User: The target is a class I SAM-dependent methyltransferase from Bacteria, possibly one domain of the full protein, and the binder is a minibinder of 65 residues.

Target sequence: MFDVCLKEIFLPPAAKILDIGCGQGVALEIFKKHGFSPTGITLNSEDVAICQQKGYQVYEMDQSFLEFEDNYFDFVWCRHCLEHSIFPYFTLQEIYRVIKPEGYLYLEVPAPDTSCQHQTNKNHYSVLGKTMWLDLIRRTGFEILQVLDIKFNVPVGPDMYWAMIQRKNSSTMTS

Starting binder sequence: RRRFSADDPDFFFILLIPPGDVDDPDEDYVVEVDEFIDDDGNTTLVLYITNVDTGEEQVFTITVN

Structure prediction before any mutation:
């Protein structure tokens, strides 16, 4: 069934991918090895320099104020980043804007009240419950394709993240 | 169990899904995956991720809803 989640995403050759919170470029490298065209963003200027030295296209940019055209990316990868947004519904609307019709979004966020107490981290402005995340994603206009519960142990005890995979459908014009 | 290496095209989401310890691009990992259906009828994957250089193992349980 792991392959089922991968099979629900169809990406063209050289698909344009945005990596939100790209760090030092681990995901950028993997996307490039698979023949895609990744772009990274982060607020860490040192990570921008590291990624650029590796030859990747990376910008210092806030996930809530994306400096890209509407309908630009085939796929957006947002792992361990959306919880840092003060207003995740606004951030999701910006992400939705830059995704092409029939494009995809991957989100991965920590669950509240695990042994890691993610809701107490001062940089985690948004540690929502699962159904709250799903409601915001749907209200933004995405169709949810898959929800994954990711459980693991760290020294302080059990921890959990959720991954959500969704599609921006070609919408009916309202105007 | 199925085994995957870093060069396997199915390895793509395995490396990117688990938080933390598998994000070093210079380290080699072996991933073994068990698959079963849980009591609620959901597909469950158990990922055993071993760092080849250190022998350290991390285990992730992924439930597909």
């Amino acid at each position: 069934m792991f392959d089922v989640c991968l099979k629900e995403i169809f990406l063209p050759p050289a698909a344009k991918i945005l990596d939100i919170g790209c760090g030092q470029g681990v995901a950028l490298e993997i996307f490039k090895k698979h023949g895609f065209s990744p772009t990274g963003i982060t607020l860490n200027s040192e990570d921008v320099a590291i990624c650029q030295q590796k030859g990747y296209q990376v910008y210092e940019m806030d996930q809530s104020f994306l400096e890209f055209e509407d309908n630009y990316f085939d796929f957006v990868w947002c792992r361990h980043c959306l919880e840092h947004s003060i207003f995740p519904y606004f951030t999701l609307q910006e992400i939705y804007r830059v995704i092409k019709p029939e494009g995809y979004l991957y989100l991965e966020v920590p669950a509240p009240d695990t042994s890691c107490q993610h809701q107490t981290n001062k940089n985690h402005y948004s540690v929502l419950g699962k159904t709250m995340w799903l409601d915001l994603i749907r209200r933004t206009g995405f169709e949810i394709l898959q929800v994954l519960d990711i459980k693991f142990n760290v020294p302080v005890g059990p921890d959990m993240y959720w991954a959500m995979i969704q599609r921006k459908n070609s919408s009916t014009m309202t105007s | 169990r199925r085994r995957f290496s870093a060069d396997d095209p199915d390895f793509f989401f395995i490396l990117l899904i688990p938080p933390g310890d598998v994000d070093d691009p210079d380290e080699d990992y072996v991933v073994e995956v068990d698959e079963f259906i849980d009591d609620d009828g959901n597909t469950t994957l158990v990922l055993y991720i071993t760092n080849v250089d250190t022998g350290e193992e991390q285990v992730f349980t992924i439930t597909v809803n």

All structures and effects discussed here are computed by models, and no experiment has tested them. Take L16Q first. In the parent, Leu16 sits on helix 1 of the binder against the target's Ala27, Ile30, Phe31 and Trp77, and its backbone hydrogen-bonds to the target's Arg79. What does Gln do there?

Advisor: The L16Q mutant is predicted to impair binding severely, so the starting design remains the parent. The model no longer places the binder on the target with any confidence, which leaves no new contacts to read. A likely reason is polarity: Gln brings an amide into a mostly nonpolar pocket that Leu fills with hydrocarbon.

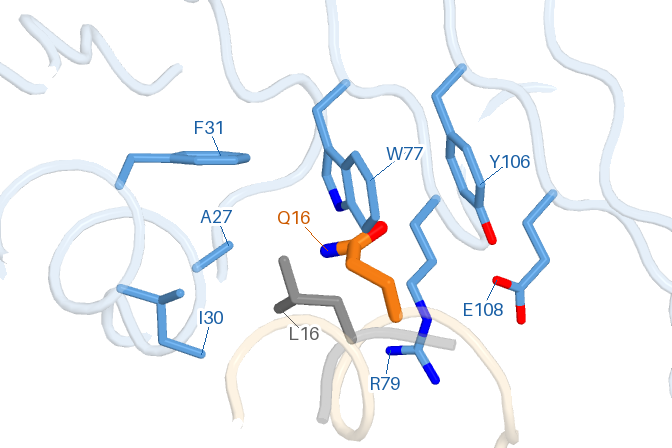
L16Q, with the old Leu16 in gray, the new Gln16 in orange and target residues including Ala27, Ile30, Phe31 and Trp77 in blue, the mutant laid onto the parent's pose. These views use one predicted model apiece and draw its polar contacts as dashes; a bond that most other predictions lack is treated as absent in the text.

User: What about a charged side chain at the same place, L16E? The parent's Leu16 still has the same nonpolar neighbours and the backbone hydrogen bond to the target's Arg79.

Advisor: Binding is again predicted to be strongly weakened, and the parent is unchanged. Glu16 has no reliable modelled position either, so its contacts can't be described. The probable cost is burying a negative charge among the target's Ala27, Ile30, Phe31 and Trp77.

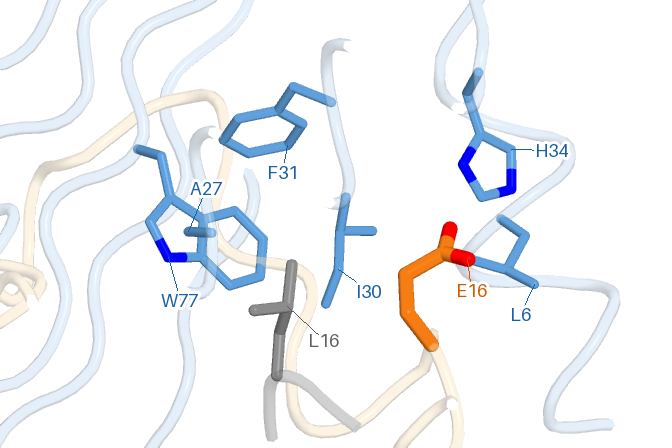
L16E, with the mutant laid onto the parent's pose near the target's Ala27, Ile30, Phe31 and Trp77.

User: Next, four replacements together: L15K/E35R/L45F/F60Y. In the parent, Leu15 on helix 1 rests on the target's Ile30, and Phe60 on strand 3 meets the target's Phe152. Leu45 on strand 2 only grazes the target's Met1, while Glu35 on strand 1 has no lasting contact.

Advisor: This mutant is predicted to impair binding by a large margin, and none of its replacements is kept. The model finds no dependable placement for it. Lys15 would set a positive charge where Leu met the nonpolar Ile30, which may contribute, but four replacements at once can't be told apart.

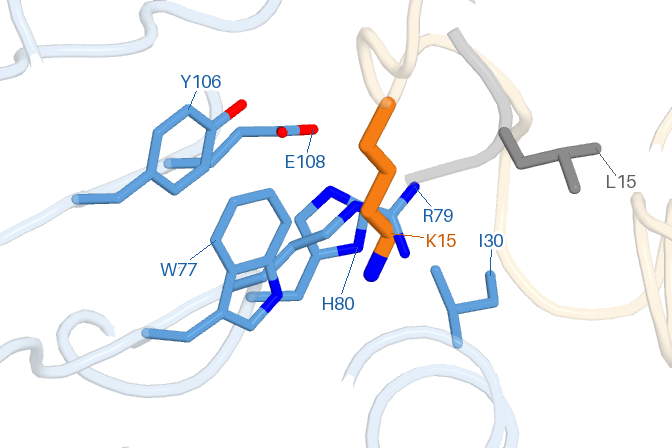
L15K, with the mutant laid onto the parent's pose near the target's Ile30, Trp77 and Arg79.

User: Now T61E alone. Thr61 is on strand 3, where its backbone pairs with the backbone of the target's Lys151.

Advisor: T61E is predicted to improve binding, plainly, and becomes the new parent. Glu61 keeps the backbone pairing with Lys151, and Pro25 in a binder loop now also touches the target's Glu29. The negative charge of Glu may suit the neighbourhood of the positive Lys151, though no salt bridge is modelled between them.

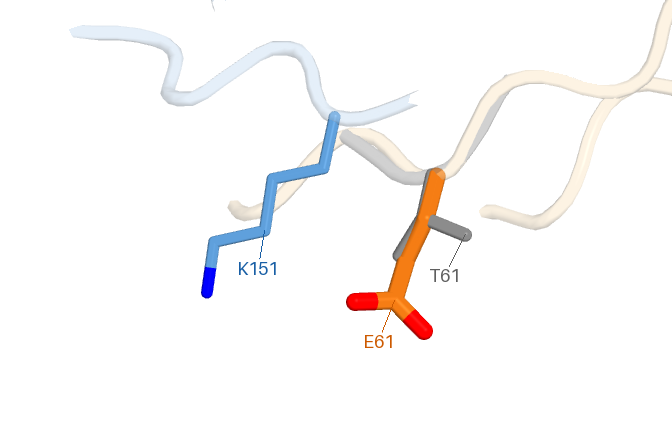
T61E, beside the target's Lys151.

User: With Glu61 in place, consider F4L/F11Y/V59I/N65Y. Phe4, in a loop, and Phe11, on helix 1, have no steady target contact. Val59 on strand 3 skims the target's Lys151 and Phe152. Asn65, at the strand's end, pairs by backbone with the target's Val147, and its side chain hydrogen-bonds to that residue's backbone and to Asp149.

Advisor: The four together are predicted to strengthen binding, again plainly, and all are carried forward. Tyr65 retains the backbone pairing with Val147 and the hydrogen bond to Asp149, and now lies against both residues. Its larger aromatic ring probably offers more contact surface than Asn. Leu4 and Tyr11 still touch nothing steadily, and Ile59 only skims the same two residues. The gain belongs to the group, since no mutant separates them.

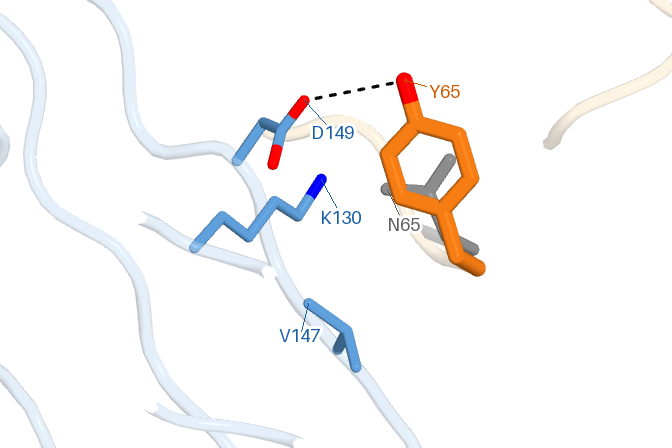
N65Y, near the target's Lys130, Val147 and Asp149.

User: And F12H/P25R/D26E/Y65R? In the parent, Phe12 on helix 1 covers the target's Ile30 and His34. In the loop, Pro25 touches the target's Val26, Glu29 and Ile30, while Asp26 forms a salt bridge with Lys33 but lies near the like-charged Glu29. Tyr65 contacts Val147 and Asp149.

Advisor: A large loss is the result: this mutant is predicted to impair binding, and the parent stays. No trustworthy pose emerges, so the fate of each contact is unknown. His is more polar than Phe, a possible drawback beside Ile30, but the share of each replacement remains open.

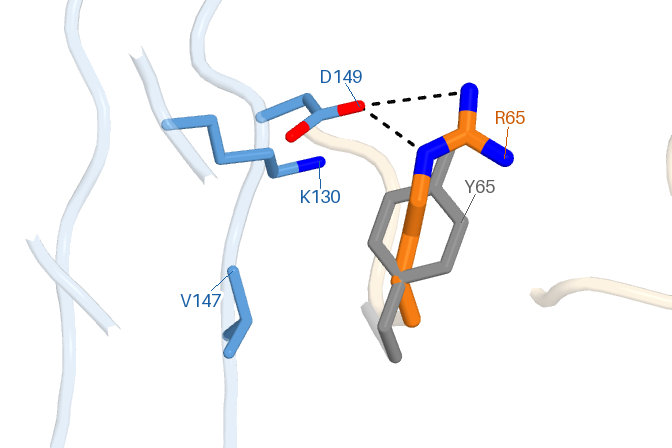
Y65R, near the target's Lys130, Val147 and Asp149.

User: Then a single replacement in the loop after helix 1, P19L. Pro19 contacts the target's Phe152 and Tyr161.

Advisor: P19L is predicted to weaken binding greatly, and Pro19 is retained. Leu19 leaves both aromatic residues and touches the target's Val26 instead. Nearby, the backbone hydrogen bond to Arg79 passes from Pro18 to Ile17, and Phe13 loses Ile30. Leu is nonpolar too, so loss of Pro's rigidity is a more likely cause than polarity.

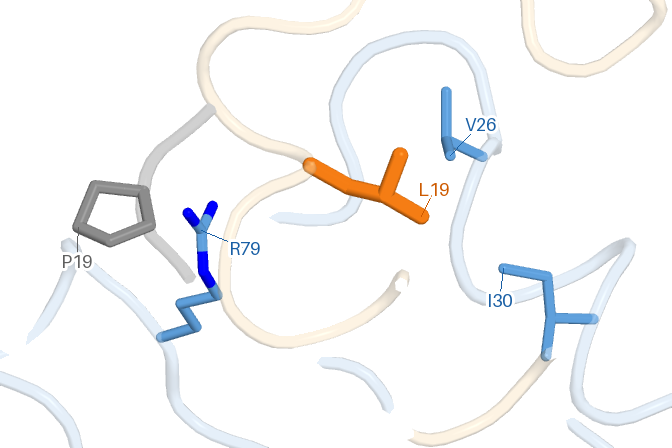
P19L, with the old binder laid onto the new pose near the target's Val26, Ile30 and Arg79.

User: How about F12L/I14V/L16I/D26T? Phe12 covers the target's Ile30 and His34, and Ile14, also on helix 1, touches Val4. Leu16 fills the space by Ala27, Ile30 and Trp77 and keeps its backbone bond to Arg79. Asp26 has its salt bridge with Lys33.

Advisor: This combination is predicted to weaken binding, clearly though not drastically, so the parent holds. Leu12 reaches the target's Phe2, Ile30 and Phe31 but not His34. Ile16 keeps the backbone bond to Arg79, yet meets Ile150 instead of its former nonpolar neighbours. Val14 and Thr26 have no steady contact. The branched shape of Ile may fit Leu's site poorly, but the group hides each contribution.

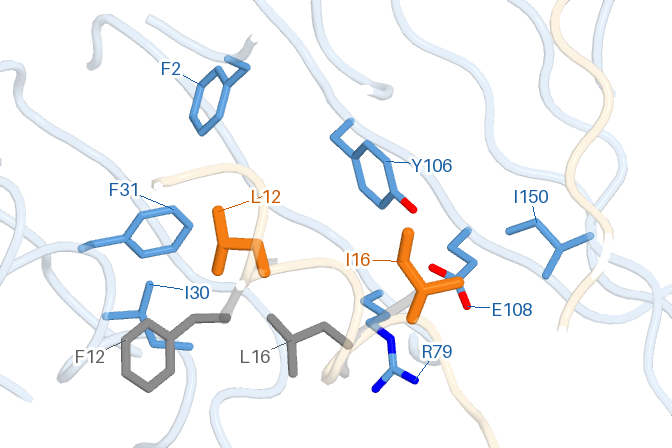
L16I and F12L, with the old binder laid onto the new pose near the target's Phe2, Ile30, Phe31, Arg79 and Ile150.

User: G20Q lengthens a loop residue. Gly20 merely brushes the target's Arg79.

Advisor: Predicted binding is essentially unchanged, and the replacement isn't adopted. Gln20 also just brushes Arg79, while Ile17 picks up the target's Tyr106. With so little contact at position 20 before or after, a small effect is unsurprising.

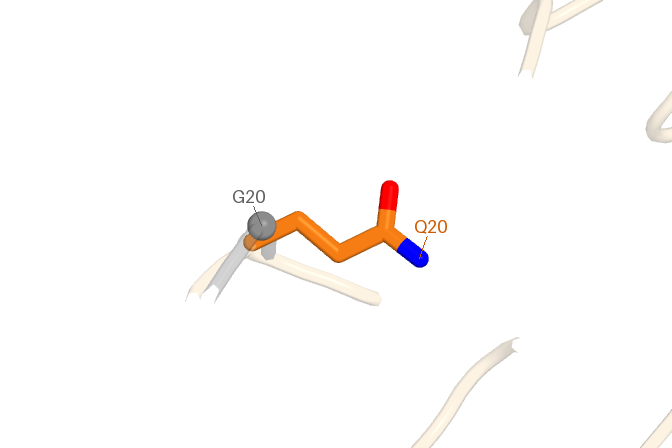
G20Q, with no target residue close enough to be drawn.

User: Four more at once: I17K/P19G/D23V/D26E. Ile17 on helix 1 contacts the target's Cys5 and Leu6, and Pro19 contacts Phe152 and Tyr161. In the loop, Asp23 grazes Val26 and Asp26 bridges to Lys33.

Advisor: The mutant is predicted to impair binding heavily, and the parent is kept. Lys17 gives up Cys5 and Leu6, with only a backbone hydrogen bond to Arg79 in their place. Gly19 loses both aromatic neighbours and gains a backbone hydrogen bond to the target's Glu108. Val23 still grazes Val26, and Glu26 has no steady contact. A charged Lys in place of nonpolar Ile is one plausible cause, though not an isolated one.

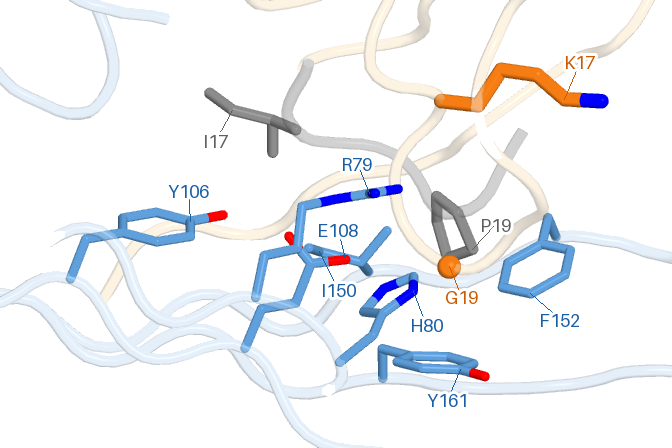
P19G and I17K, near the target's Arg79, Tyr106, Glu108, Phe152 and Tyr161.

User: What of smaller changes, L16V/I17V/G20A/I59M? Leu16 meets Ala27, Ile30 and Trp77, and Ile17 meets Cys5 and Leu6 of the target. Gly20 brushes Arg79, and Ile59 skims Lys151 and Phe152.

Advisor: Even so, binding is predicted to be weakened by a large amount, and the parent stands. The whole pose shifts. Val16 keeps the backbone bond to Arg79 but now touches Tyr106 and Ile150; Val17 has only a backbone bond to Arg79. Ala20 holds nothing steadily, Met59 grazes Asn153 as well, and Phe13 loses Ile30, Phe31 and His34. Val is smaller than Leu or Ile and may fill these sites less well, but the effects are pooled.

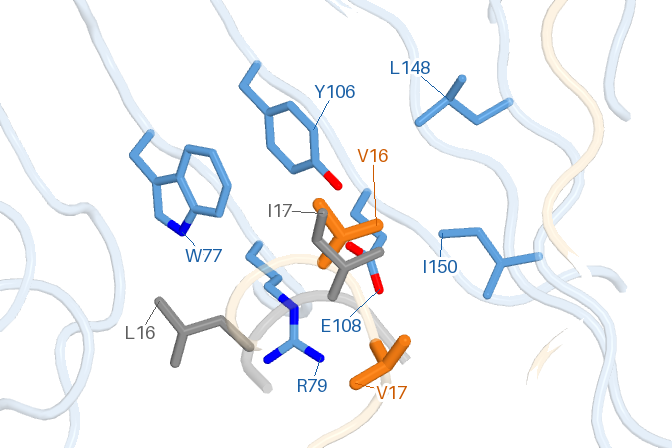
L16V and I17V, with the old binder laid onto the new pose near the target's Trp77, Arg79, Tyr106 and Ile150.

User: Asp21 sits in the loop without a steady target contact. Does D21Y find one?

Advisor: Hardly, and D21Y is predicted to impair binding severely, so Asp21 stays. Tyr21 only skims the target's Asn153 and Val154. Gln58 gains a side-chain hydrogen bond to the backbone of Asn153, and Leu45 gains Cys5, but on helix 1 Phe13 loses Ile30 and Ile17 loses Leu6. The bulky ring may disturb how the helix sits.

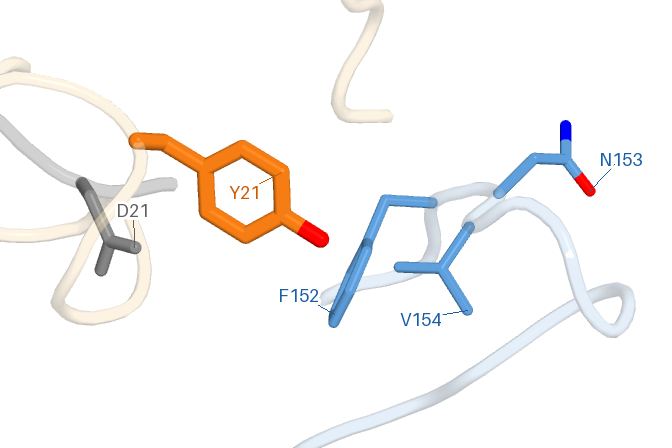
D21Y, near the target's Phe152, Asn153 and Val154.

User: Consider D10V/L16V/P18L/D26N. Asp10, early in helix 1, touches Phe2, Asp3 and Val4, and its side chain hydrogen-bonds to the backbones of Asp3 and Val4, despite the like charge of Asp3. Leu16 has its usual pocket, Pro18 makes a backbone hydrogen bond to Arg79, and Asp26 bridges to Lys33.

Advisor: Predicted binding is much weaker, and nothing is carried forward. Val10 keeps only Phe2, as its hydrocarbon side chain can't hydrogen-bond; that probably costs something. Val16 retains Ile30, Trp77 and the backbone bond but loses Ala27. Leu18 just brushes Arg79, and Asn26 has no steady contact. The damage can't be divided among the four.

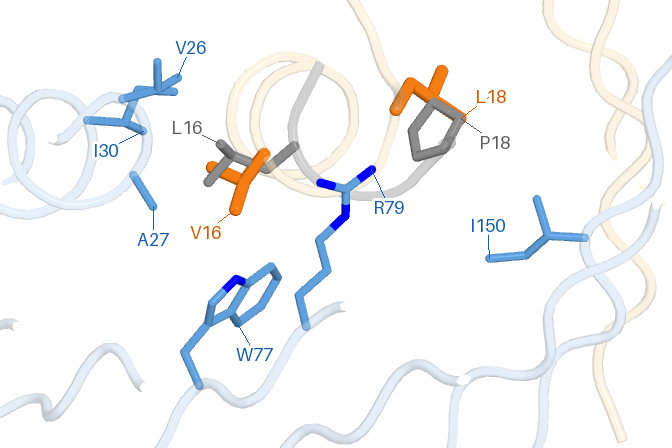
L16V and P18L, near the target's Ala27, Ile30, Trp77 and Arg79.

User: Is Pro needed at loop position 25? Try P25T, where Pro25 contacts the target's Val26, Glu29 and Ile30.

Advisor: The prediction shows no real change, and Pro25 stays. Thr25 gives up Val26 but keeps Glu29 and Ile30, adding a hydrogen bond to Glu29. Asp26 loses its salt bridge with Lys33. The new hydrogen bond may offset what is lost.

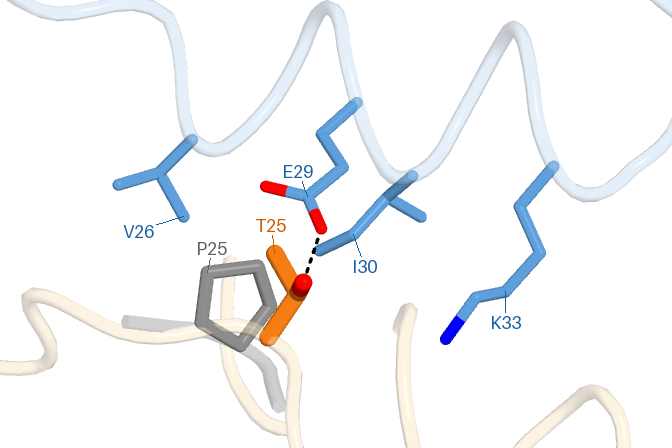
P25T, near the target's Val26, Glu29, Ile30 and Lys33.

User: Now I14A, which trims helix 1 where Ile14 touches the target's Val4.

Advisor: I14A is predicted to improve binding plainly, and Ala14 joins the parent. It touches Met1 instead of Val4. Ile17 and Leu45 also gain Met1, and Pro9 gains His34. The smaller side chain may let its neighbours settle closer to the target.

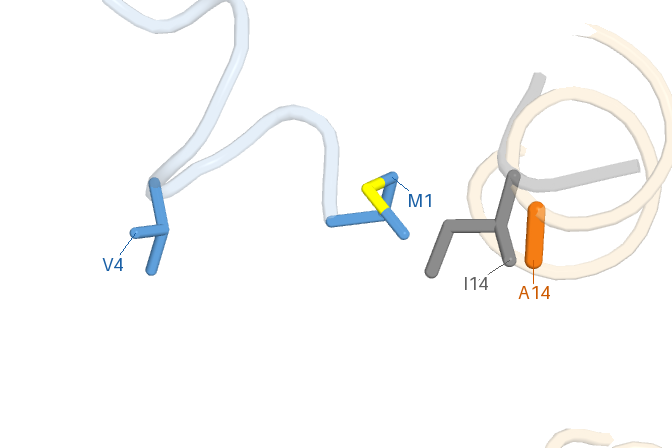
I14A, near the target's Met1 and Val4.

User: And F60W? Phe60 on strand 3 lies against the target's Phe152.

Advisor: F60W is predicted to weaken binding greatly, and Phe60 is kept. Trp60 still meets Phe152, and Val64 and the backbone of Tyr65 gain contacts with Gln146. Elsewhere, Pro9 loses His34, Phe13 loses Phe31 and Leu45 loses Val4. Trp's extra bulk may be responsible, but the contacts don't fully explain so large a drop.

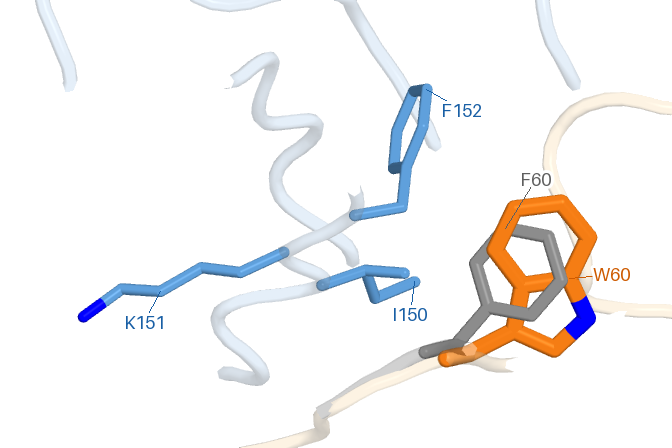
F60W, near the target's Ile150, Lys151 and Phe152.

User: Which design is best overall, and what does this target want from a binder?

Advisor: The best is the parent carrying F4L/F11Y/I14A/V59I/T61E/N65Y, predicted to bind far better than the starting design.

Final binder sequence: RRRLSADDPDYFFALLIPPGDVDDPDEDYVVEVDEFIDDDGNTTLVLYITNVDTGEEQIFEITVY

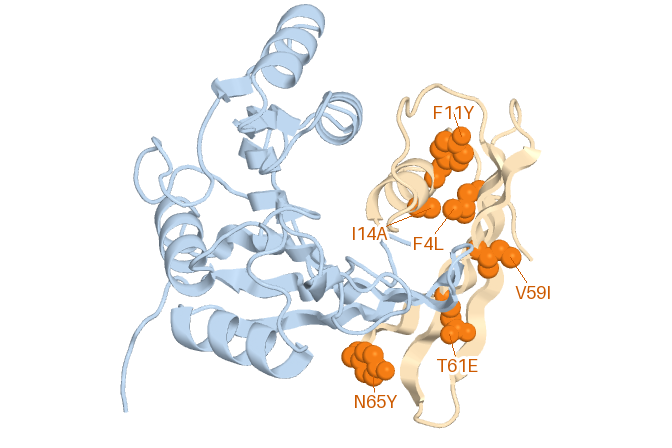
The whole final complex, with the target in pale blue, the binder in pale orange and the side chains that differ from the start as orange spheres.

The predictions favor a nonpolar helix 1. Leu16 is its clearest requirement: Gln and Glu each fail alone, and Ile and Val fare badly within groups. Phe12 and Phe13 cover the target's Ile30 and its surroundings, and Ile17 meets Met1 and Leu6. At position 14, small Ala is favored over Ile. Asp10 is a useful polar exception, hydrogen-bonding to the target's backbone near Met1 and Phe2.

After the helix, keep Pro19 against Phe152 and Tyr161, since Leu there is costly by itself. Positions 20 and 25 are more forgiving, accepting Gln and Thr respectively with little change. Avoid Tyr at position 21.

On strand 3, preserve the backbone pairing of residues 61, 63 and 65 with the target's Lys151, Asp149 and Val147. Glu suits position 61, and Tyr65 belongs to a favorable group, though its own share is unknown. Keep Ile62 and Val64 nonpolar against Leu148, and Phe at position 60, where Trp does poorly.

One question stays open: Asp24 and Asp26 both lie near the target's like-charged Glu29, yet Asp26 also bridges to Lys33. Asp26 was replaced only within groups, and Asp24 not at all, so the predictions don't settle what is best there.